Interviewer: The target is the Bacteroidota preprotein translocase subunit SecB: MEQTQVNIAVKKIKDIEFFINEEFELANPPIANIGFELTTNINLNDKSVEMLLTTTFVDPTNGNVLMKIKTSNVFLFLELANFHKPDRNEFDIPDNVLVTFLSLSISHSRALLAKNALGTKFADLYIPIVNPSEILKQLFSKQ

The starting nanobody, numbered sequentially, is: EVQLVESGGGLVQAGGSLRLSCVASGIRSSTILEAWYRQPPGNERDWVATIAVLNPSYADSVKGRFTVSRDNAKNTLYLQMNSLEPEDTATYYCWDANSDIWGQGTLVTVSS

Structure prediction before any mutation:
Amino acid sequence: MEQTQVNIAVKKIKDIEFFINEEFELANPPIANIGFELTTNINLNDKSVEMLLTTTFVDPTNGNVLMKIKTSNVFLFLELANFHKPDRNEFDIPDNVLVTFLSLSISHSRALLAKNALGTKFADLYIPIVNPSEILKQLFSKQ
Amino acid sequence: EVQLVESGGGLVQAGGSLRLSCVASGIRSSTILEAWYRQPPGNERDWVATIAVLNPSYADSVKGRFTVSRDNAKNTLYLQMNSLEPEDTATYYCWDANSDIWGQGTLVTVSS
Repeated sequence: MEQTQVNIAVKKIKDIEFFINEEFELANPPIANIGFELTTNINLNDKSVEMLLTTTFVDPTNGNVLMKIKTSNVFLFLELANFHKPDRNEFDIPDNVLVTFLSLSISHSRALLAKNALGTKFADLYIPIVNPSEILKQLFSKQ
Repeated sequence: EVQLVESGGGLVQAGGSLRLSCVASGIRSSTILEAWYRQPPGNERDWVATIAVLNPSYADSVKGRFTVSRDNAKNTLYLQMNSLEPEDTATYYCWDANSDIWGQGTLVTVSS
């Protein structure tokens, strides 16, 4: 049995937007639902994959947006060229690699959110533990 | 550019049903956060339902009668409205929270 070698590293982690909606209050006890938005940027020359992940908190009782954080999560993927489809300029990156990058991006976002939200009225809201394989399926279903 | 287009509105008798659709086009990103709002004549826009990572949520006035769902293959958000009442008369809008984009709206009129 032969395994495909995958060499990955974290190249950059940065929060690029953080927003709270000052006019809304957090319920006691606090409850929130979350949404994700994912944009993936690939640079073959740098052998890099960037995940821009936006996490949005909504109040499930009234639909109000409470806060957002957008993070840039850049990974080095040395074998990236092996997955390039040059006829369409597309990349067929293995799901296990994408799940790893997404899982790390969610974790980076959880930590950066906790830091940014410290001292605000939303400091007790956290990105919950999620199944990154299930999130990937929801984000990439049918295209 | 992201565009959202609602359809399925119309005139319906009280007690009836309608299904609204919202089709998104021009999307470069993937999202798990969308909502329905409505604006009754002469009133402000009210939240109806949100679909997100956790379970969908609903305004108290529509719980048990309305169901939000998504067909990811068609990139379409749905609102199934059952047991319609005259108070449900409004223009219904879909909203994509991540891009902060609204559709044009579709009018639902519920007659007694």

Designer: Every structure and change in binding here is predicted, not measured.

Interviewer: Is T31W+S57L expected to increase affinity?

Designer: No, a large decrease is expected. Originally, Thr31 in the binder's CDR1 hydrogen-bonds to the backbone of target Phe36, and Ser57 in CDR2 to that of target Pro60. Both replacements remove a hydroxyl and add bulk, but no reliable complex emerges to show which matters.

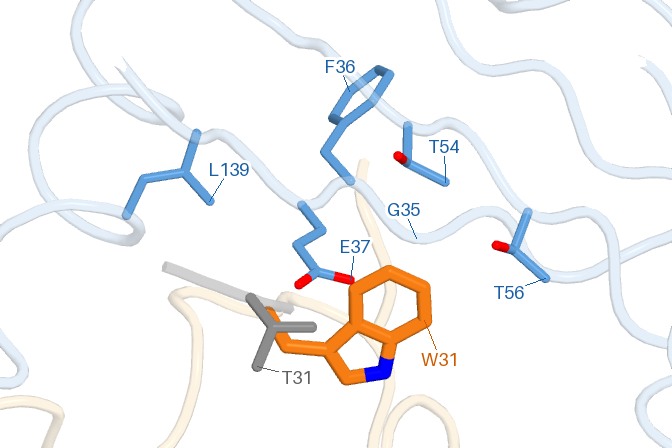
T31W near target Phe36 and Glu37, with the old side chain gray, the new one orange and target residues blue. Only one of the repeated predictions is pictured each time, with dashes for its possible hydrogen bonds; the text follows the consensus of the predictions, so the two can differ.

Interviewer: Does S30R+N98S weaken binding?

Designer: No, it is predicted to strengthen it, and this becomes the working design. Binder Arg30 keeps the backbone pairing with target Leu38 and, though it loses serine's hydrogen bond to Leu139, reaches further to Phe140 and Gln143. In CDR3, Ser98 stays against target Glu37 without asparagine's bond to Thr56. Arginine's reach may explain the gain, but neither mutation is tested alone.

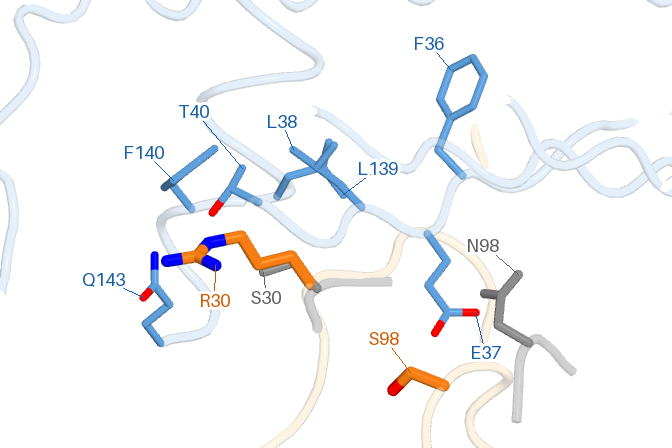
S30R+N98S with target Glu37, Leu38, Leu139, Phe140 and Gln143.

Interviewer: Would E34Q+S57F+Y58M help or hurt?

Designer: Neither, really, in the prediction, so the working design stands. Binder Phe57 adds contact with target Asn33 and Val58 beside Pro60, to no net benefit. Binder positions 34 and 58 hardly engage the target before or after.

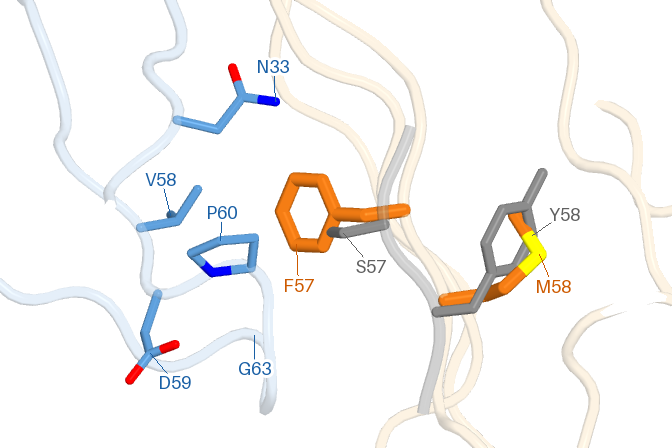
S57F+Y58M near target Asn33, Val58 and Pro60.

Interviewer: How should S29L+I32P+V53P+S98K rank against the working design?

Designer: Far below it, with no dependable pose predicted. Binder Ile32 and Val53 normally pair backbone to backbone with target Phe36 and Ile34. Proline has no amide hydrogen and could disrupt that pairing, though the mutations at 29 and 98, both beside target Glu37, may contribute.

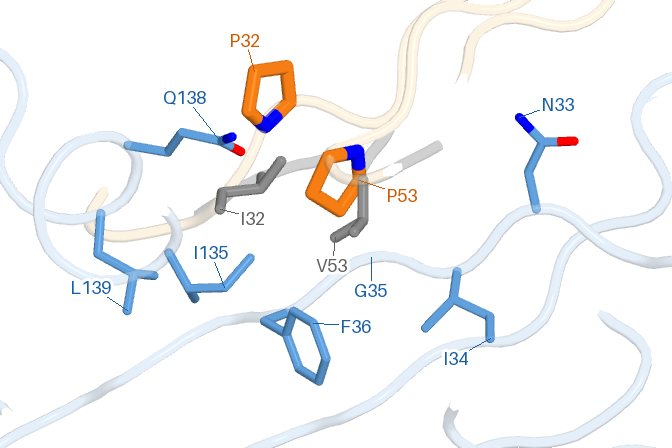
V53P+I32P by target Ile34, Phe36 and Ile135.

Interviewer: Does T31K+L33T+L54F+Y58P weaken or strengthen the association?

Designer: It is predicted to weaken it greatly, leaving no credible complex. The binder gives up Thr31's hydroxyl and shortens Leu33, which covered target Gly35, Thr56 and Val58. It also alters CDR2, where Leu54 rested on target Asn33. I can't separate these effects.

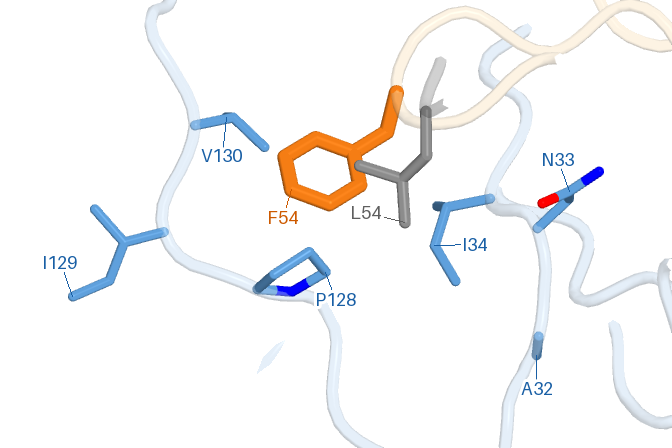
L54F near target Asn33, Pro128 and Val130.

Interviewer: How's binding affected by R30I+A52Y?

Designer: Very negatively, by prediction. Binder Arg30 lay along target Leu139 and Phe140, and little Ala52 sat against target Asn33. Isoleucine has less reach and tyrosine may not fit, but without a trustworthy pose that remains inference.

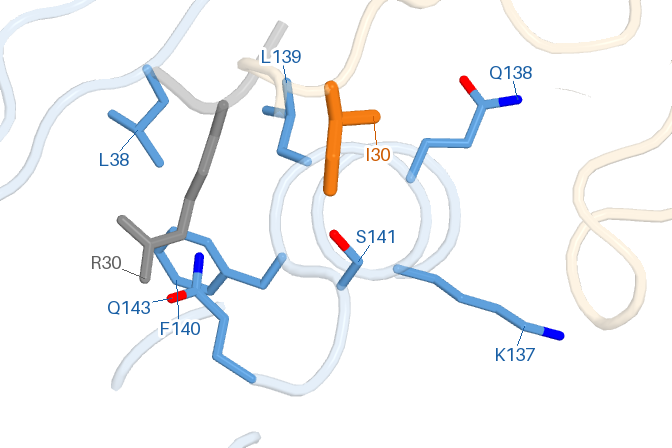
R30I beside target Leu38, Leu139 and Phe140.

Interviewer: Is S29T+N55D+A97P expected to raise affinity?

Designer: Yes, an increase is expected, and all three enter the working design. Binder Thr29 stays against target Glu37 and adds a hydrogen bond to Thr39. Asp55 retains the backbone bond to target Asn33, and Pro97's backbone bonds to target Lys68. Binder Arg30 leaves target Phe140, but Arg28 now pairs with the backbone of target Thr40. Threonine favors extended backbones, which may help CDR1 follow this strand.

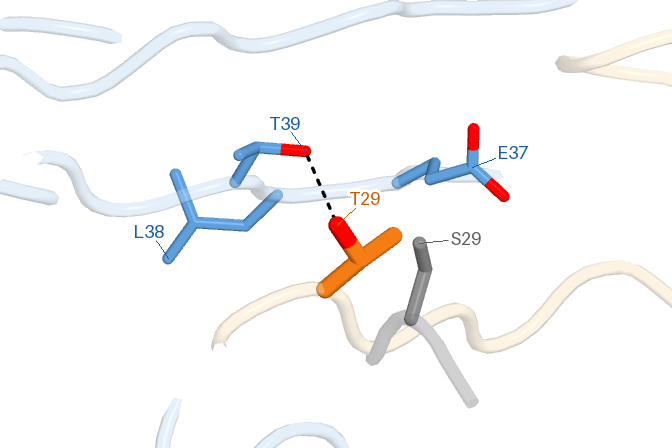
S29T beside target Glu37, Leu38 and Thr39.

Interviewer: Does R28T+T29S+A52G+D55N weaken binding?

Designer: Yes, the prediction is that it does. Binder Thr28 loses the pairing with target Thr40, and Ser29 the bond to Thr39. Gly52 only grazes target Asn33, while Asn55 keeps its backbone bond there. The loosened end of CDR1 is a plausible cause.

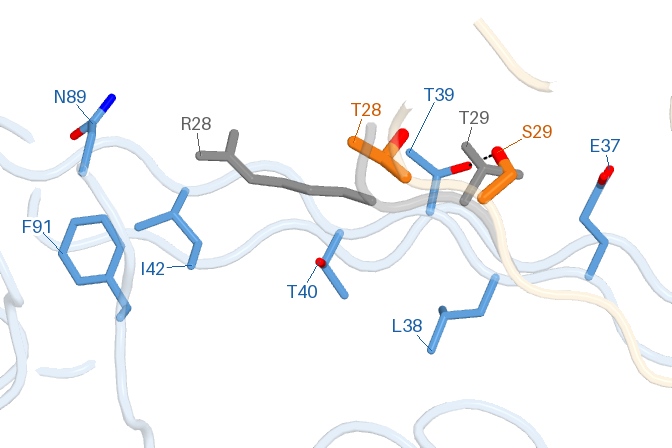
T29S+R28T along target Glu37, Thr39 and Thr40.

Interviewer: Would I32F+T50A+S57T+S98I help or hurt?

Designer: Hurt badly, with no convincing complex predicted. Binder Ile32 nestles among target Phe36, Ile135, Gln138 and Leu139, where a rigid ring may be too large. In the working design, Ser98 hydrogen-bonds to target Thr56, which isoleucine's side chain cannot do. The subtler CDR2 mutations can't be excluded either.

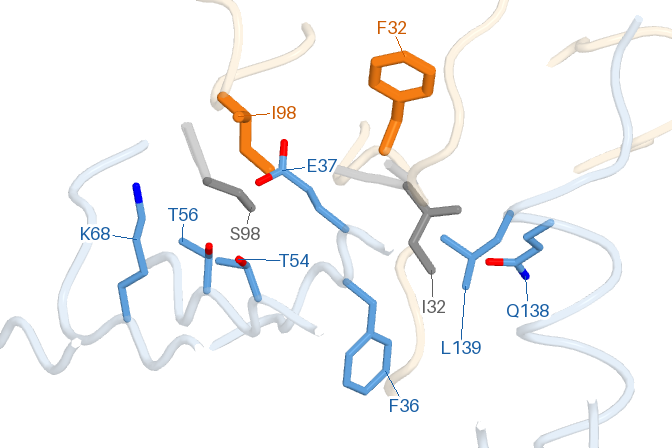
I32F+S98I with target Phe36, Thr56, Lys68 and Leu139.

Interviewer: Where should L54V+P97E+S98R+S99P rank against the working design?

Designer: Far below it; the predicted pose becomes unreliable. Besides shortening binder Leu54 by target Asn33, this rewrites the CDR3 stretch that bonds to target Lys68, Thr56 and Glu37. Glutamate and arginine might seem to complement the charges there, but the small serines may simply fit better.

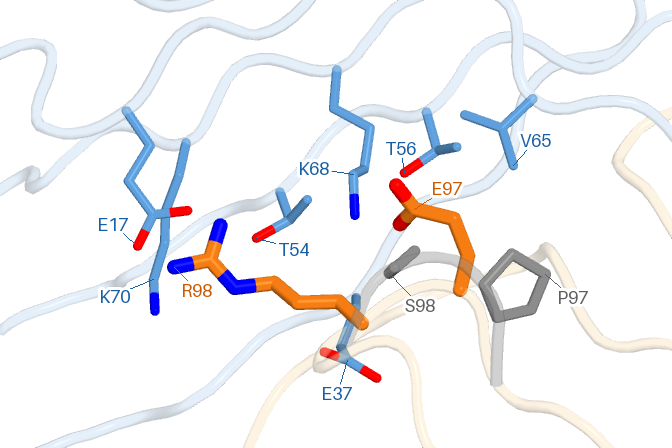
S98R+P97E, laid onto the earlier design's pose, near target Glu37, Thr56 and Lys68.

Interviewer: Does T29L+T31I+S99D weaken or strengthen the association?

Designer: It weakens the predicted association sharply. Binder Leu29 loses hold of target Glu37 and Thr39, Ile31 lacks threonine's bond to target Phe36, and the neighboring pairing with Thr40 disappears. Binder Asp99 replaces a hydrogen bond to target Glu37 with a like charge. Each mutation removes a hydroxyl that this polar strand seems to favor.

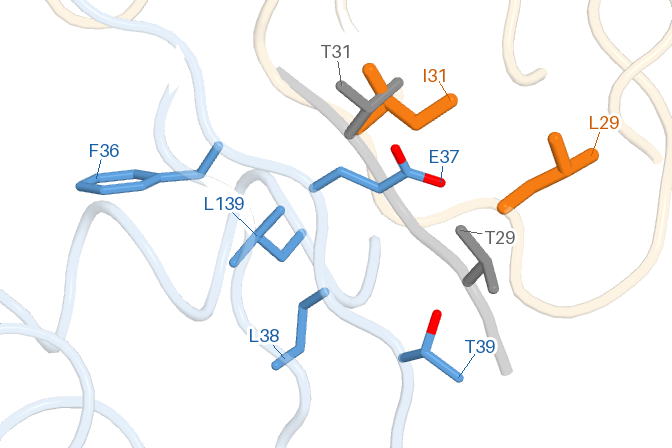
T31I+T29L along target Phe36, Glu37 and Thr39.

Interviewer: How's binding affected by R28L+T29D+L54Y+S98Q?

Designer: The predicted effect is strongly negative. Binder Leu28 lets go of target Thr40, and Asp29 probably repels target Glu37. Gln98 touches target Thr54 but forfeits the bonds to Thr56 and Lys68. Tyr54's added contact with target Pro128 apparently can't compensate.

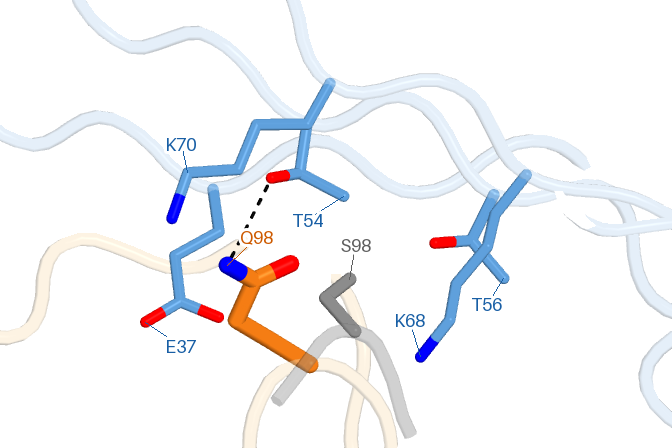
S98Q among target Glu37, Thr54, Thr56 and Lys68.

Interviewer: Is R28N+I32L+L54F+D96R expected to increase affinity?

Designer: Yes, a gain is expected, making this the working design. Binder Asn28 and Leu32 preserve the backbone pairings, with Leu32 still against target Ile135, Gln138 and Leu139. Phe54 leaves target Asn33 and skims Pro128 and Val130. Arg96 removes a negative charge near target Glu37, though it scarcely touches that residue. Binder Thr31 now hydrogen-bonds to target Glu37, Arg30 to Leu139's backbone and framework Tyr37 to Gly63's, while some other contacts lapse. No single mutation can take the credit.

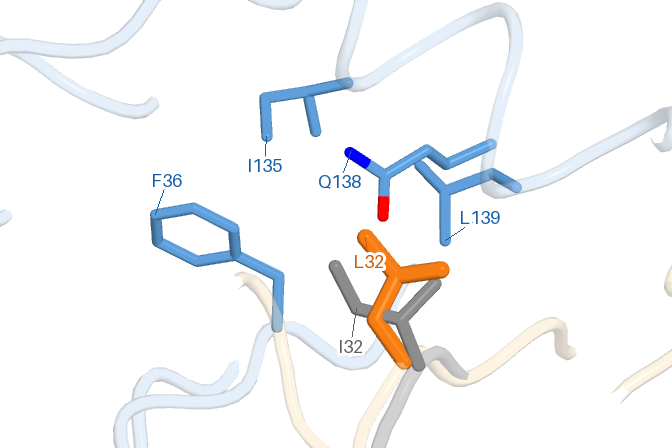
I32L among target Phe36, Ile135, Gln138 and Leu139.

Interviewer: Does T31D+L32I+F54I+S98D weaken binding?

Designer: Yes, severely, according to the prediction. Binder Asp31 and Asp98 both crowd target Glu37 with negative charge, and CDR1's bonds to target Thr39 and Thr40 vanish. Ile32 keeps its hydrophobic contacts and Ile54 returns to target Asn33, so repulsion is the likelier explanation.

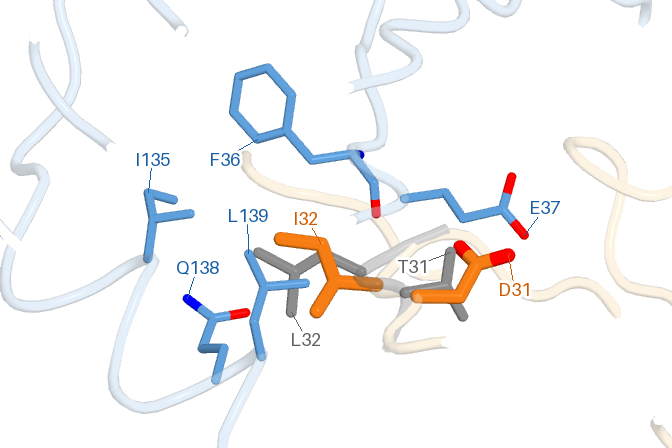
L32I+T31D with target Phe36, Glu37 and Leu139.

Interviewer: Would T31S+A52G+R96D help or hurt?

Designer: Neither, in predicted terms, and the working design stays. Binder Ser31 still touches target Glu37 without the hydrogen bond. Gly52 withdraws from target Asn33, where binder Thr50 steps in. Asp96 brings back a like charge near target Glu37, which cautions against crediting arginine alone for the earlier gain.

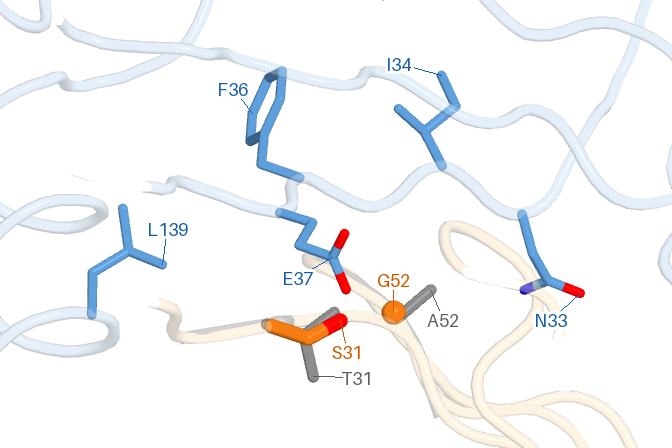
T31S+A52G near target Asn33, Ile34 and Glu37.

Interviewer: How should R30G+S57N+S99D rank against the working design?

Designer: Below it in predicted binding. Binder Gly30 keeps the backbone pairing with target Leu38 but loses Leu139 and Phe140. Asp99 again trades a hydrogen bond to target Glu37 for probable repulsion. Asn57 preserves serine's contacts with target Asn33 and Pro60, making it the least likely cause.

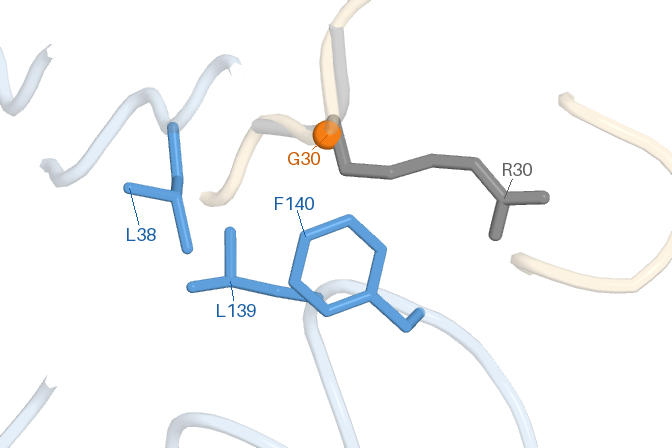
R30G beside target Leu38, Leu139 and Phe140.

Interviewer: Which design comes out best?

Designer: The one carrying R28N+S29T+S30R+I32L+L54F+N55D+D96R+A97P+N98S, predicted to bind far better than the start, with a confidently modelled interface. Its sequence is: EVQLVESGGGLVQAGGSLRLSCVASGINTRTLLEAWYRQPPGNERDWVATIAVFDPSYADSVKGRFTVSRDNAKNTLYLQMNSLEPEDTATYYCWRPSSDIWGQGTLVTVSS

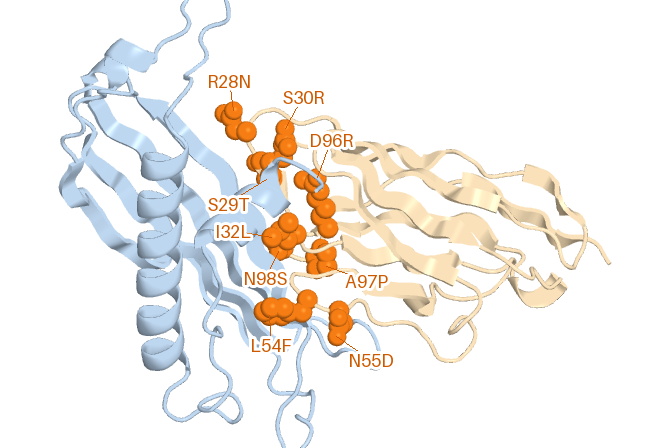
The final complex, with the target pale blue, the binder pale orange and side chains differing from the start as orange spheres.

Interviewer: What does this target want from a binder?

Designer: The predictions favor backbone pairing along its strand, from binder positions 28, 30, 32 and 53 to target Thr40, Leu38, Phe36 and Ile34. Against the target's Ile135 to Phe140 helix, they favor long Arg30 and aliphatic leucine or isoleucine at 32. Binder Leu33, Trp47 and Trp95 supply further hydrophobic contact near target Val58, Gly63 and Val65.

Around target Glu37, they favor small hydroxyl side chains: threonine at binder position 29, threonine or serine at 31, and serine at 98 and 99. Avoid acidic or bulky residues at those positions, prolines at 32 and 53, and large rings at 32 and 52. Because mutations come in groups, these patterns are firmer than the verdict on any one substitution.